Client: My target is a putative pterin-4-alpha-carbinolamine dehydratase from Actinomycetes: MAEVLTAEAVRDRLAALADWTGDPAGISRTVQLGSFPEAIAVVGRVAEVAEERDHHPDIDIRWRTLTFRCTTHSAGGVTERDIDLARRIDEIVRSAR

The starting minibinder has 94 residues: SLDAKWKIAYLMEFKTVKELRKMAKEYAEYLKKNGPTLLAKIFKEISEEVGSEEDLKKVVLEKAKKYDSLNPDAEVKAEVTPSSILIIITPLNR

Computed backbone of the complex, before any changes:
């Protein structure tokens, strides 16, 4: 069901996701929260969304700086599921600030 | 729970072993409550068992190996320098 997006499609979707960068191999965002507890709370809320959707990002945690990387491993690239996950991560980050 | 479903890379930077022990204990408490349970267990044991700069690498690598063996659905690896610990948990079936 999930279709890997072309480079043009990814670029079009990223136009609406200004804090995200990437290509058909993966999209990513780095964000720094105000504190470590806030960063871990964001990770926890992202985890809830990921479990609900059965679609998980890779997460790099450096104190209060988080990097999220989204791709659909079974499809071999970025799909609409990754774009939707990125939108949800943005909502969570926005709510935490 | 984030156990074995996510690739997670966690970098801890520190200046002294005393700072590391304090940070690892604090991180374990936050991670247990809101984050990956496996990572929380690893940092808790590191905080309890690292006593000096000389045993740092040995203890951290032993904990990574222990939890790698205990978790068949994930790979657990660690990289250690005098000033940092990187823990990488990678799901094996994704």
């Amino acid at each position: 069901m999930a279709e890997v997006l072309t480079a043009e499609a990814v670029r079009d979707r990223l136009a609406a996701l200004a804090d995200w960068t990437g290509d058909p191999a993966g999209i990513s965002r780095t964000v720094q929260l105000g504190s470590f507890p806030e960063a871990i709370a964001v990770v926890g809320r992202v985890a809830e969304v990921a479990e609900e959707r059965d679609h998980h990002p890779d997460i790099d945690i450096r104190w209060r700086t988080l990097t999220f990387r989204c791709t659909t491993h079974s499809a071999g690239g970025v799909t609409e599921r990754d774009i939707d996950l990125a939108r949800r991560i943005d909502e969570i980050v926005r709510s935490a600030r | 729970s984030l156990d074995a479903k996510w690739k997670i890379a966690y970098l801890m930077e520190f200046k002294t072993v005393k700072e590391l022990r304090k940070m690892a204990k604090e991180y374990a408490e936050y991670l247990k409550k809101n984050g990956p349970t496996l990572l929380a267990k690893i940092f808790k044991e590191i905080s309890e068992e690292v006593g000096s700069e000389e045993d740092l690498k040995k203890v951290v690598l032993e904990k990574a190996k222990k939890y790698d063996s205990l978790n068949p659905d994930a790979e657990v690896k660690a990289e250690v320098t005098p000033s940092s610990i990187l823990i990488i948990i990678t799901p094996l079936n994704r």

Where does it sit?

Consultant: Its first strand pairs backbone to backbone with target Ile59 and Ile61, beside the charged Asp58, Asp60 and Arg62. Its first helix covers target Phe36 and Ile40, and its opening loop reaches Ala47, Glu51 and His56. Every structure and binding outcome here is computed, not measured.

Client: Binder Lys5 forms a salt bridge with target Glu51 and touches His56. I only have budget for variants that improve binding. Does K5S qualify?

Consultant: It doesn't; predicted binding drops sharply. No reliable pose emerges, so I can only suggest that serine is too short to reach either partner.

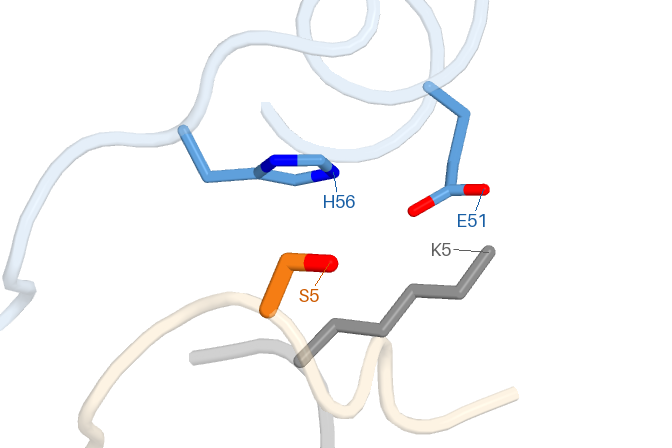
K5S near target Glu51 and His56, with the old side chain gray, the new one orange and target residues blue. Dashes in these pictures mark polar contacts in a single prediction; the description keeps to bonds found in a majority of the models.

Client: Binder Tyr27 rests on target Phe36 and Trp63. Changing it along with Lys5, is K5R+Y27F good or bad for binding?

Consultant: Bad, by prediction. The binder's placement is again uncertain, and neither mutation can be blamed separately.

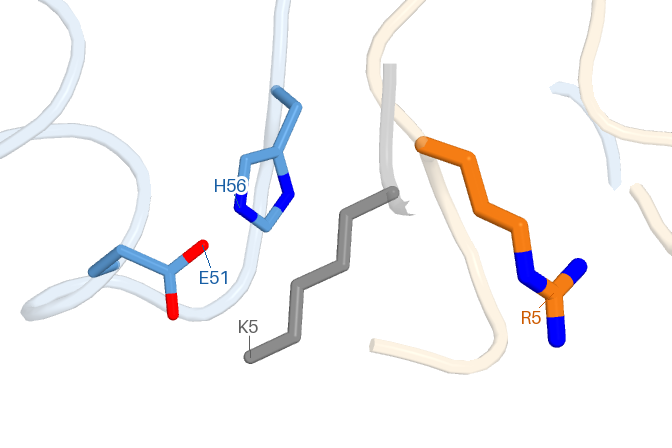
K5R beside target Glu51 and His56.

Client: Binder Arg94 pairs with target Asp58 and contacts His73. Is R94Q likely to hurt the interaction?

Consultant: Yes, it is predicted to hurt. There is no dependable structure to inspect, but neutral glutamine presumably gives up the attraction to Asp58.

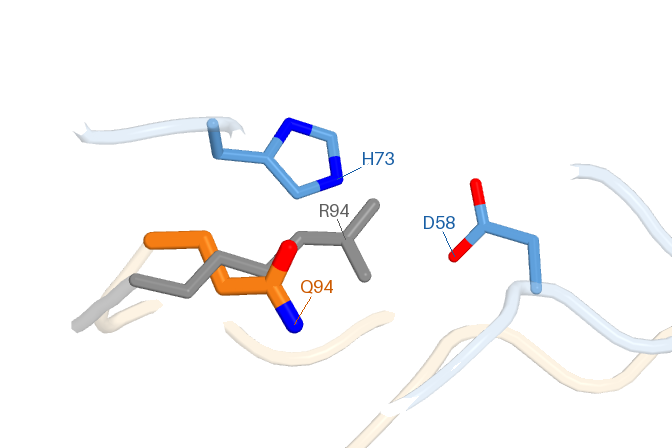
R94Q beside target Asp58 and His73.

Client: Binder Ala9 makes backbone hydrogen bonds with target Ile59 and Ile61 and touches Asp60. For my report, what is the expected effect of A9R?

Consultant: It is expected to enhance binding greatly, and this variant becomes the reference, the design that mutations are added to and judged against. Arg9 keeps those contacts and adds a salt bridge to Asp60, probably the main benefit. Binder Glu13 also gains one with target Arg62.

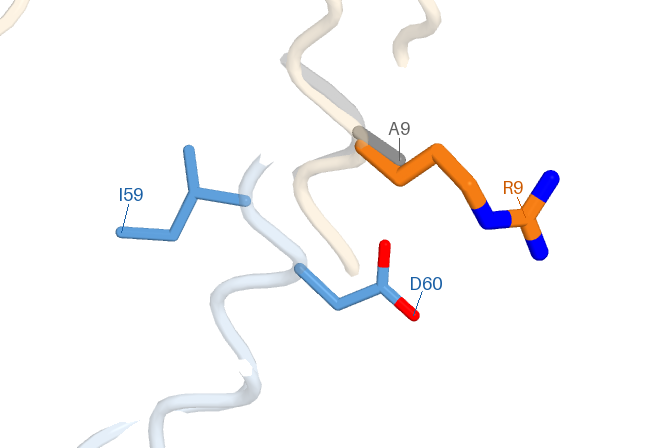
A9R with target Ile59 and Asp60.

Client: Would E13D, at that bridge to target Arg62, compromise the binder's hold?

Consultant: Yes, the modelled hold loosens. Asp13 keeps the bridge, though its shorter reach may give poorer geometry, and binder Tyr27 loses a hydrogen bond to target Trp63.

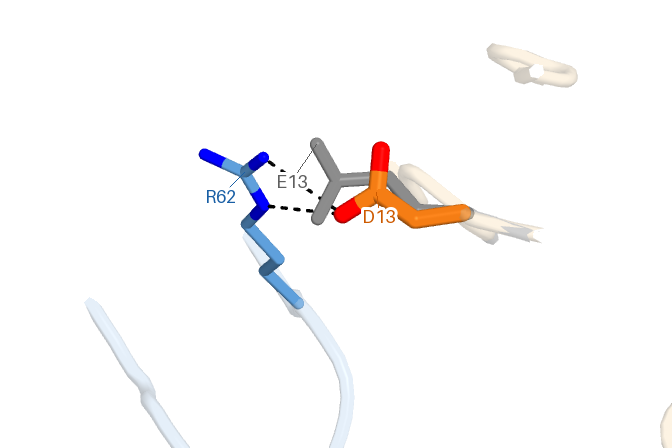
E13D beside target Arg62.

Client: Binder Tyr10 lies against target Phe36 and Ile61. What's the binding verdict on Y10I?

Consultant: Indifferent: no real predicted change, so Tyr10 stays. Isoleucine touches both partners, although some contacts disappear elsewhere. An aromatic ring seems dispensable here.

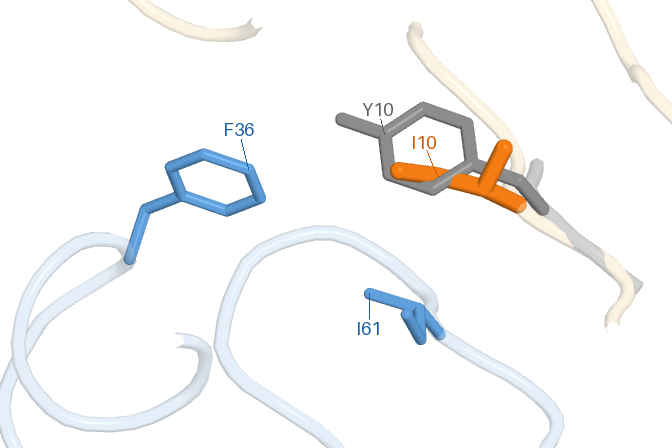
Y10I with target Phe36 and Ile61.

Client: Binder Pro36 only grazes target Val43. Does P36L qualify for my budget?

Consultant: It qualifies; predicted binding goes up, and Leu36 joins the reference. Leucine settles against Val43, suggesting that its longer side chain buries nonpolar surface that proline hardly reaches.

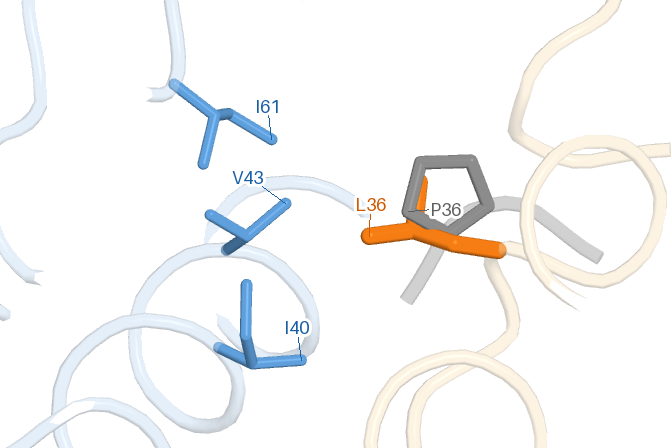
P36L among target Ile40, Val43 and Ile61.

Client: Binder Leu31 contacts target Phe36 and Ile40. Good or bad for binding: L31F?

Consultant: Neither, as modelled, so Leu31 stays. Phenylalanine meets the same residues, and its extra bulk apparently adds little.

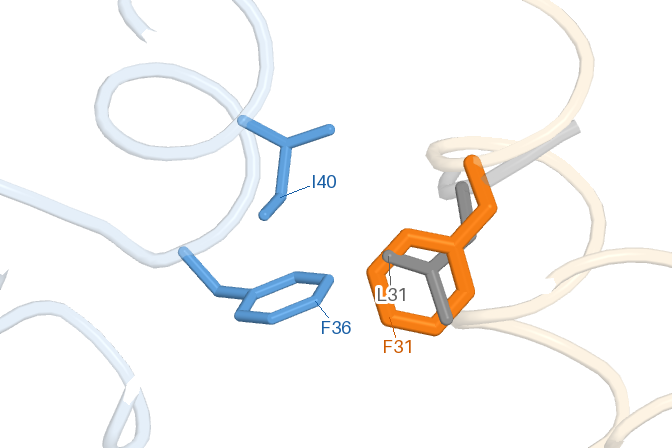
L31F with target Phe36 and Ile40.

Client: Binder Leu11 bonds to the backbone of target Ile61 and leans on Arg62, while binder Leu36 meets target Val43. Is L11I+L36F likely to hurt?

Consultant: Yes, the predicted interaction weakens. Both new residues keep the same partners, so the contacts explain neither the decline nor which mutation causes it.

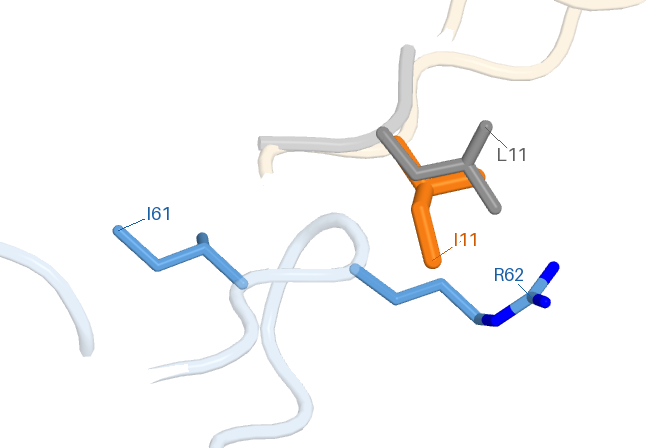
L11I beside target Ile61 and Arg62.

Client: With binder Tyr10 on target Phe36 and Ile61, and binder Leu36 on target Val43, what effect should I report for Y10W+L36F?

Consultant: It is expected to diminish binding, even though those contacts persist and Trp10 also reaches target Ile40. Both pairs containing L36F fare worse, so phenylalanine may be too bulky there, but neither isolates it.

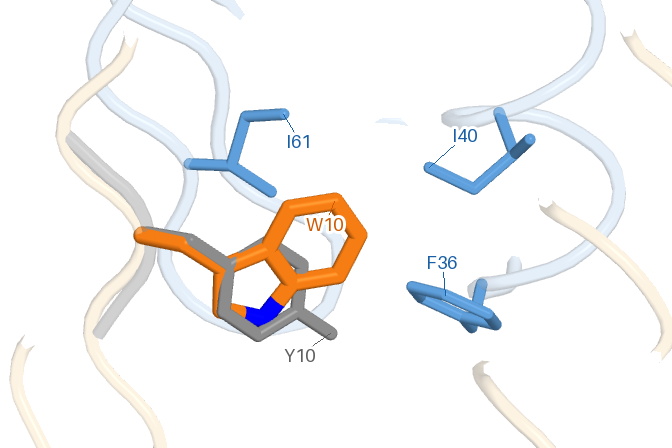
Y10W among target Phe36, Ile40 and Ile61.

Client: Binder Trp6 nestles among target Val43, Val46, Ala47, His56, Pro57 and Ile59. Would W6Y compromise the hold?

Consultant: Yes, the predicted hold is weaker. Tyr6 hydrogen-bonds to the backbone of Ala47 and picks up Ala50, but leaves Val43, Val46 and Ile59. A polar hydroxyl may be a poor trade in this largely hydrophobic patch.

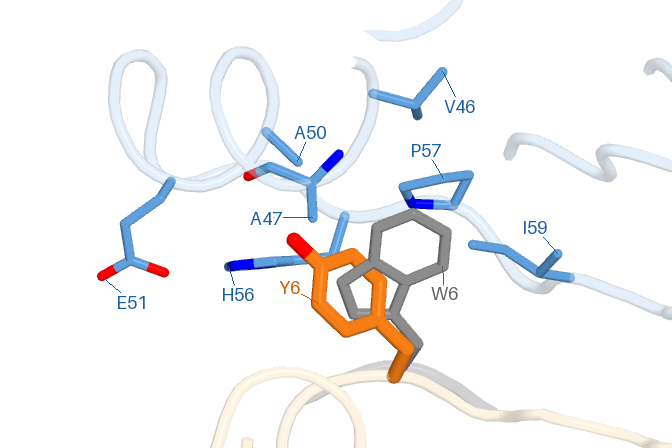
W6Y with target residues including Val46, Ala47, Ala50, His56 and Ile59.

Client: Binder Asn34 touches target Ile40. What's the verdict on N34E?

Consultant: Indifferent: computed binding is about the same, and Asn34 stays. Glutamate contacts target Ile40 and Ala41 but forms no salt bridge, which may be why the charge brings nothing.

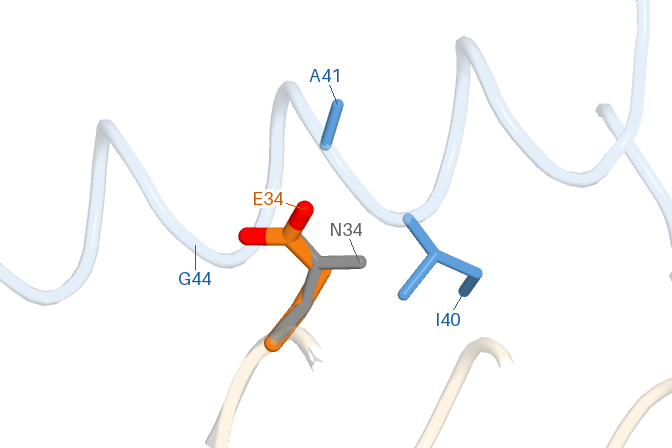
N34E near target Ile40, Ala41 and Gly44.

Client: Binder Lys7 lies along target Asp58, with backbone hydrogen bonds to it and Ile59. Binder Leu11 meets target Ile61 and Arg62. Does K7R+L11F earn a place in my budget?

Consultant: It doesn't; predicted binding goes down. Arg7 loses the hydrogen bond to Asp58, while Phe11 keeps leucine's contacts. That loss could matter, as could the added bulk, but the effects can't be separated.

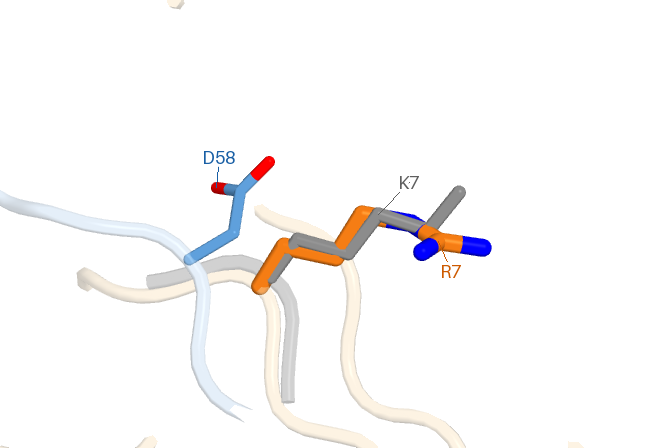
K7R beside target Asp58.

Client: Binder Tyr27 still sits against target Phe36 and Trp63. Good or bad: Y27L?

Consultant: Bad for predicted binding. Leu27 keeps Phe36 but trades Trp63 for Ile40, and binder Tyr10 loses touch with target Phe36. Tyrosine probably spans this aromatic surface better.

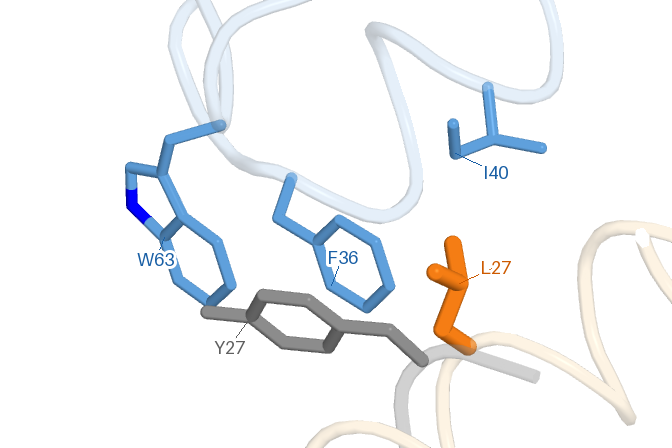
Y27L among target Phe36, Ile40 and Trp63.

Client: Binder Trp6 occupies the patch around target Val43, Ala47 and Ile59, and binder Tyr10 meets target Phe36 and Ile61. Is W6M+Y10V likely to hurt?

Consultant: No, it is predicted to help, and both mutations enter the reference. Met6 touches target Ala47, His56 and Ile59, and Val10 keeps only Ile61. Elsewhere, binder Ile8 shifts from target Ile59 to Ile61, while binder Tyr30 and Asn34 regain target Ile40 and Ala41, respectively. Smaller nonpolar side chains may let the binder seat better, though the credit belongs to the pair.

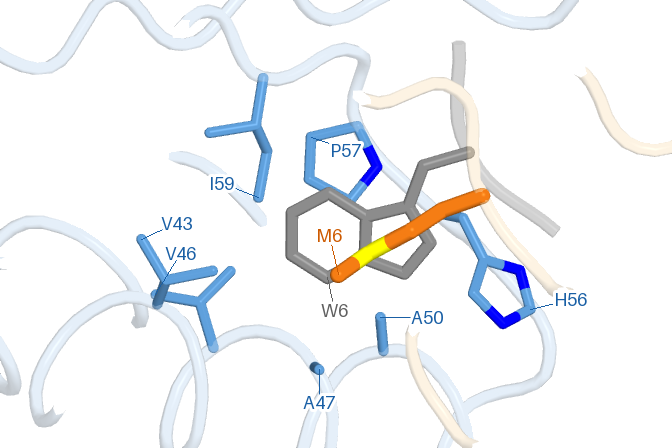
W6M with target residues including Val43, Ala47, His56 and Ile59.

Client: Binder Lys5 and Arg9 form salt bridges with target Glu51 and Asp60, respectively. In short, what is the expected effect of K5Q+R9Y?

Consultant: Essentially none is expected, so the reference stands. Both bridges vanish, as does the one from binder Glu13 to target Arg62. Tyr9 keeps the strand pairing and lies against Asp60, while binder Gln5 and Arg94 now touch target His56. That packing may offset the lost charge pairs.

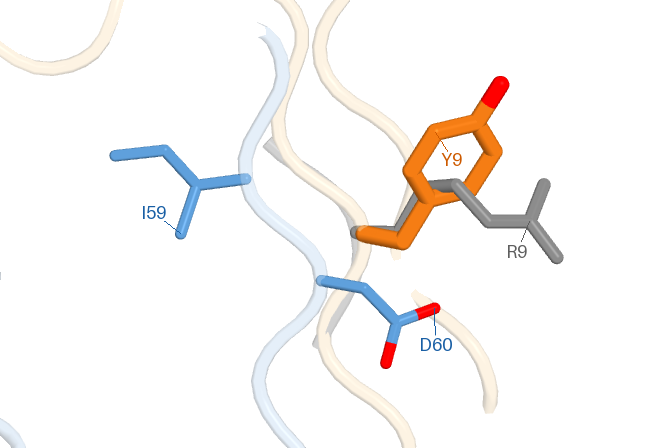
R9Y with target Ile59 and Asp60.

Client: Binder Tyr30 covers target Phe36, Pro37 and Ile40, and binder Lys5 still pairs with target Glu51. Would K5N+Y30W compromise the hold?

Consultant: Unlikely; the modelled hold stays about the same, and neither mutation is kept. Asn5 hydrogen-bonds to Glu51 and Trp30 covers the same residues as tyrosine, so each plausibly does its predecessor's job.

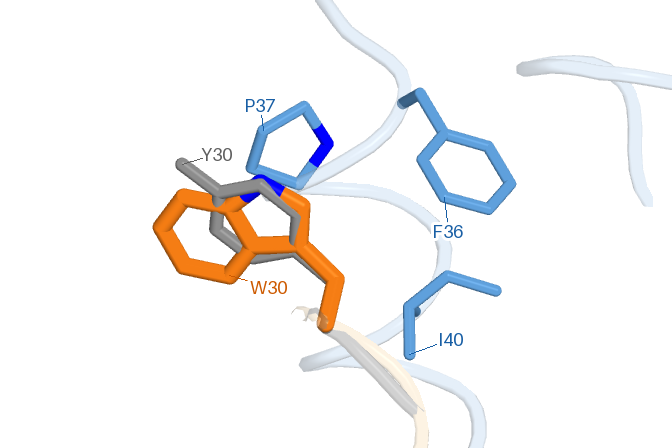
Y30W with target Phe36, Pro37 and Ile40.

Client: Which design ranks best overall?

Consultant: The one carrying W6M+A9R+Y10V+P36L, which has a confidently modelled interface and is predicted to bind far better than the start: SLDAKMKIRVLMEFKTVKELRKMAKEYAEYLKKNGLTLLAKIFKEISEEVGSEEDLKKVVLEKAKKYDSLNPDAEVKAEVTPSSILIIITPLNR

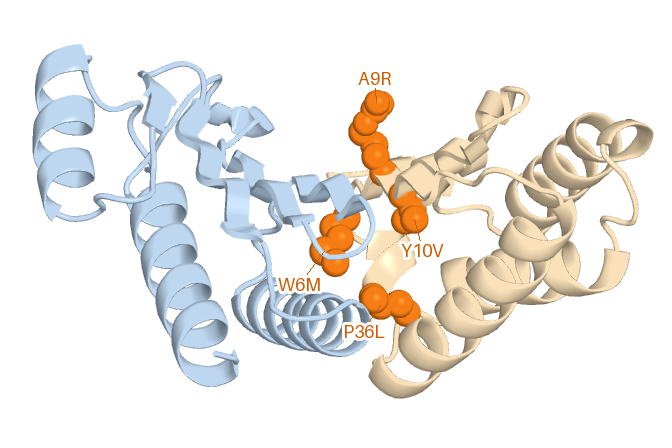
The whole final complex, with the target pale blue, the binder pale orange and side chains that differ from the start as orange spheres.

Client: So what does this target want from a binder?

Consultant: The predictions favor backbone pairing from binder positions 7, 9 and 11 to target Ile59 and Ile61, flanked by complementary charges: binder Arg9 opposite target Asp60, Glu13 opposite Arg62, and Arg94 opposite Asp58. Arginine far outranks alanine at position 9, though tyrosine is tolerated alongside Gln5, so charge may not be the only solution. Position 5 seems to need a polar side chain that reaches target Glu51 or His56.

For the nonpolar surface, they favor binder Leu36 on target Val43, Met6 together with Val10, and Tyr27 plus an aromatic residue at position 30 over target Phe36. They disfavor shortening the binder's side chains to Ser5 or Asp13, as well as Gln94, Tyr6 and Leu27. Extra bulk at binder positions 10, 11 and 31, or beyond leucine at 36, brings no predicted gain, although most of that evidence comes from paired mutations.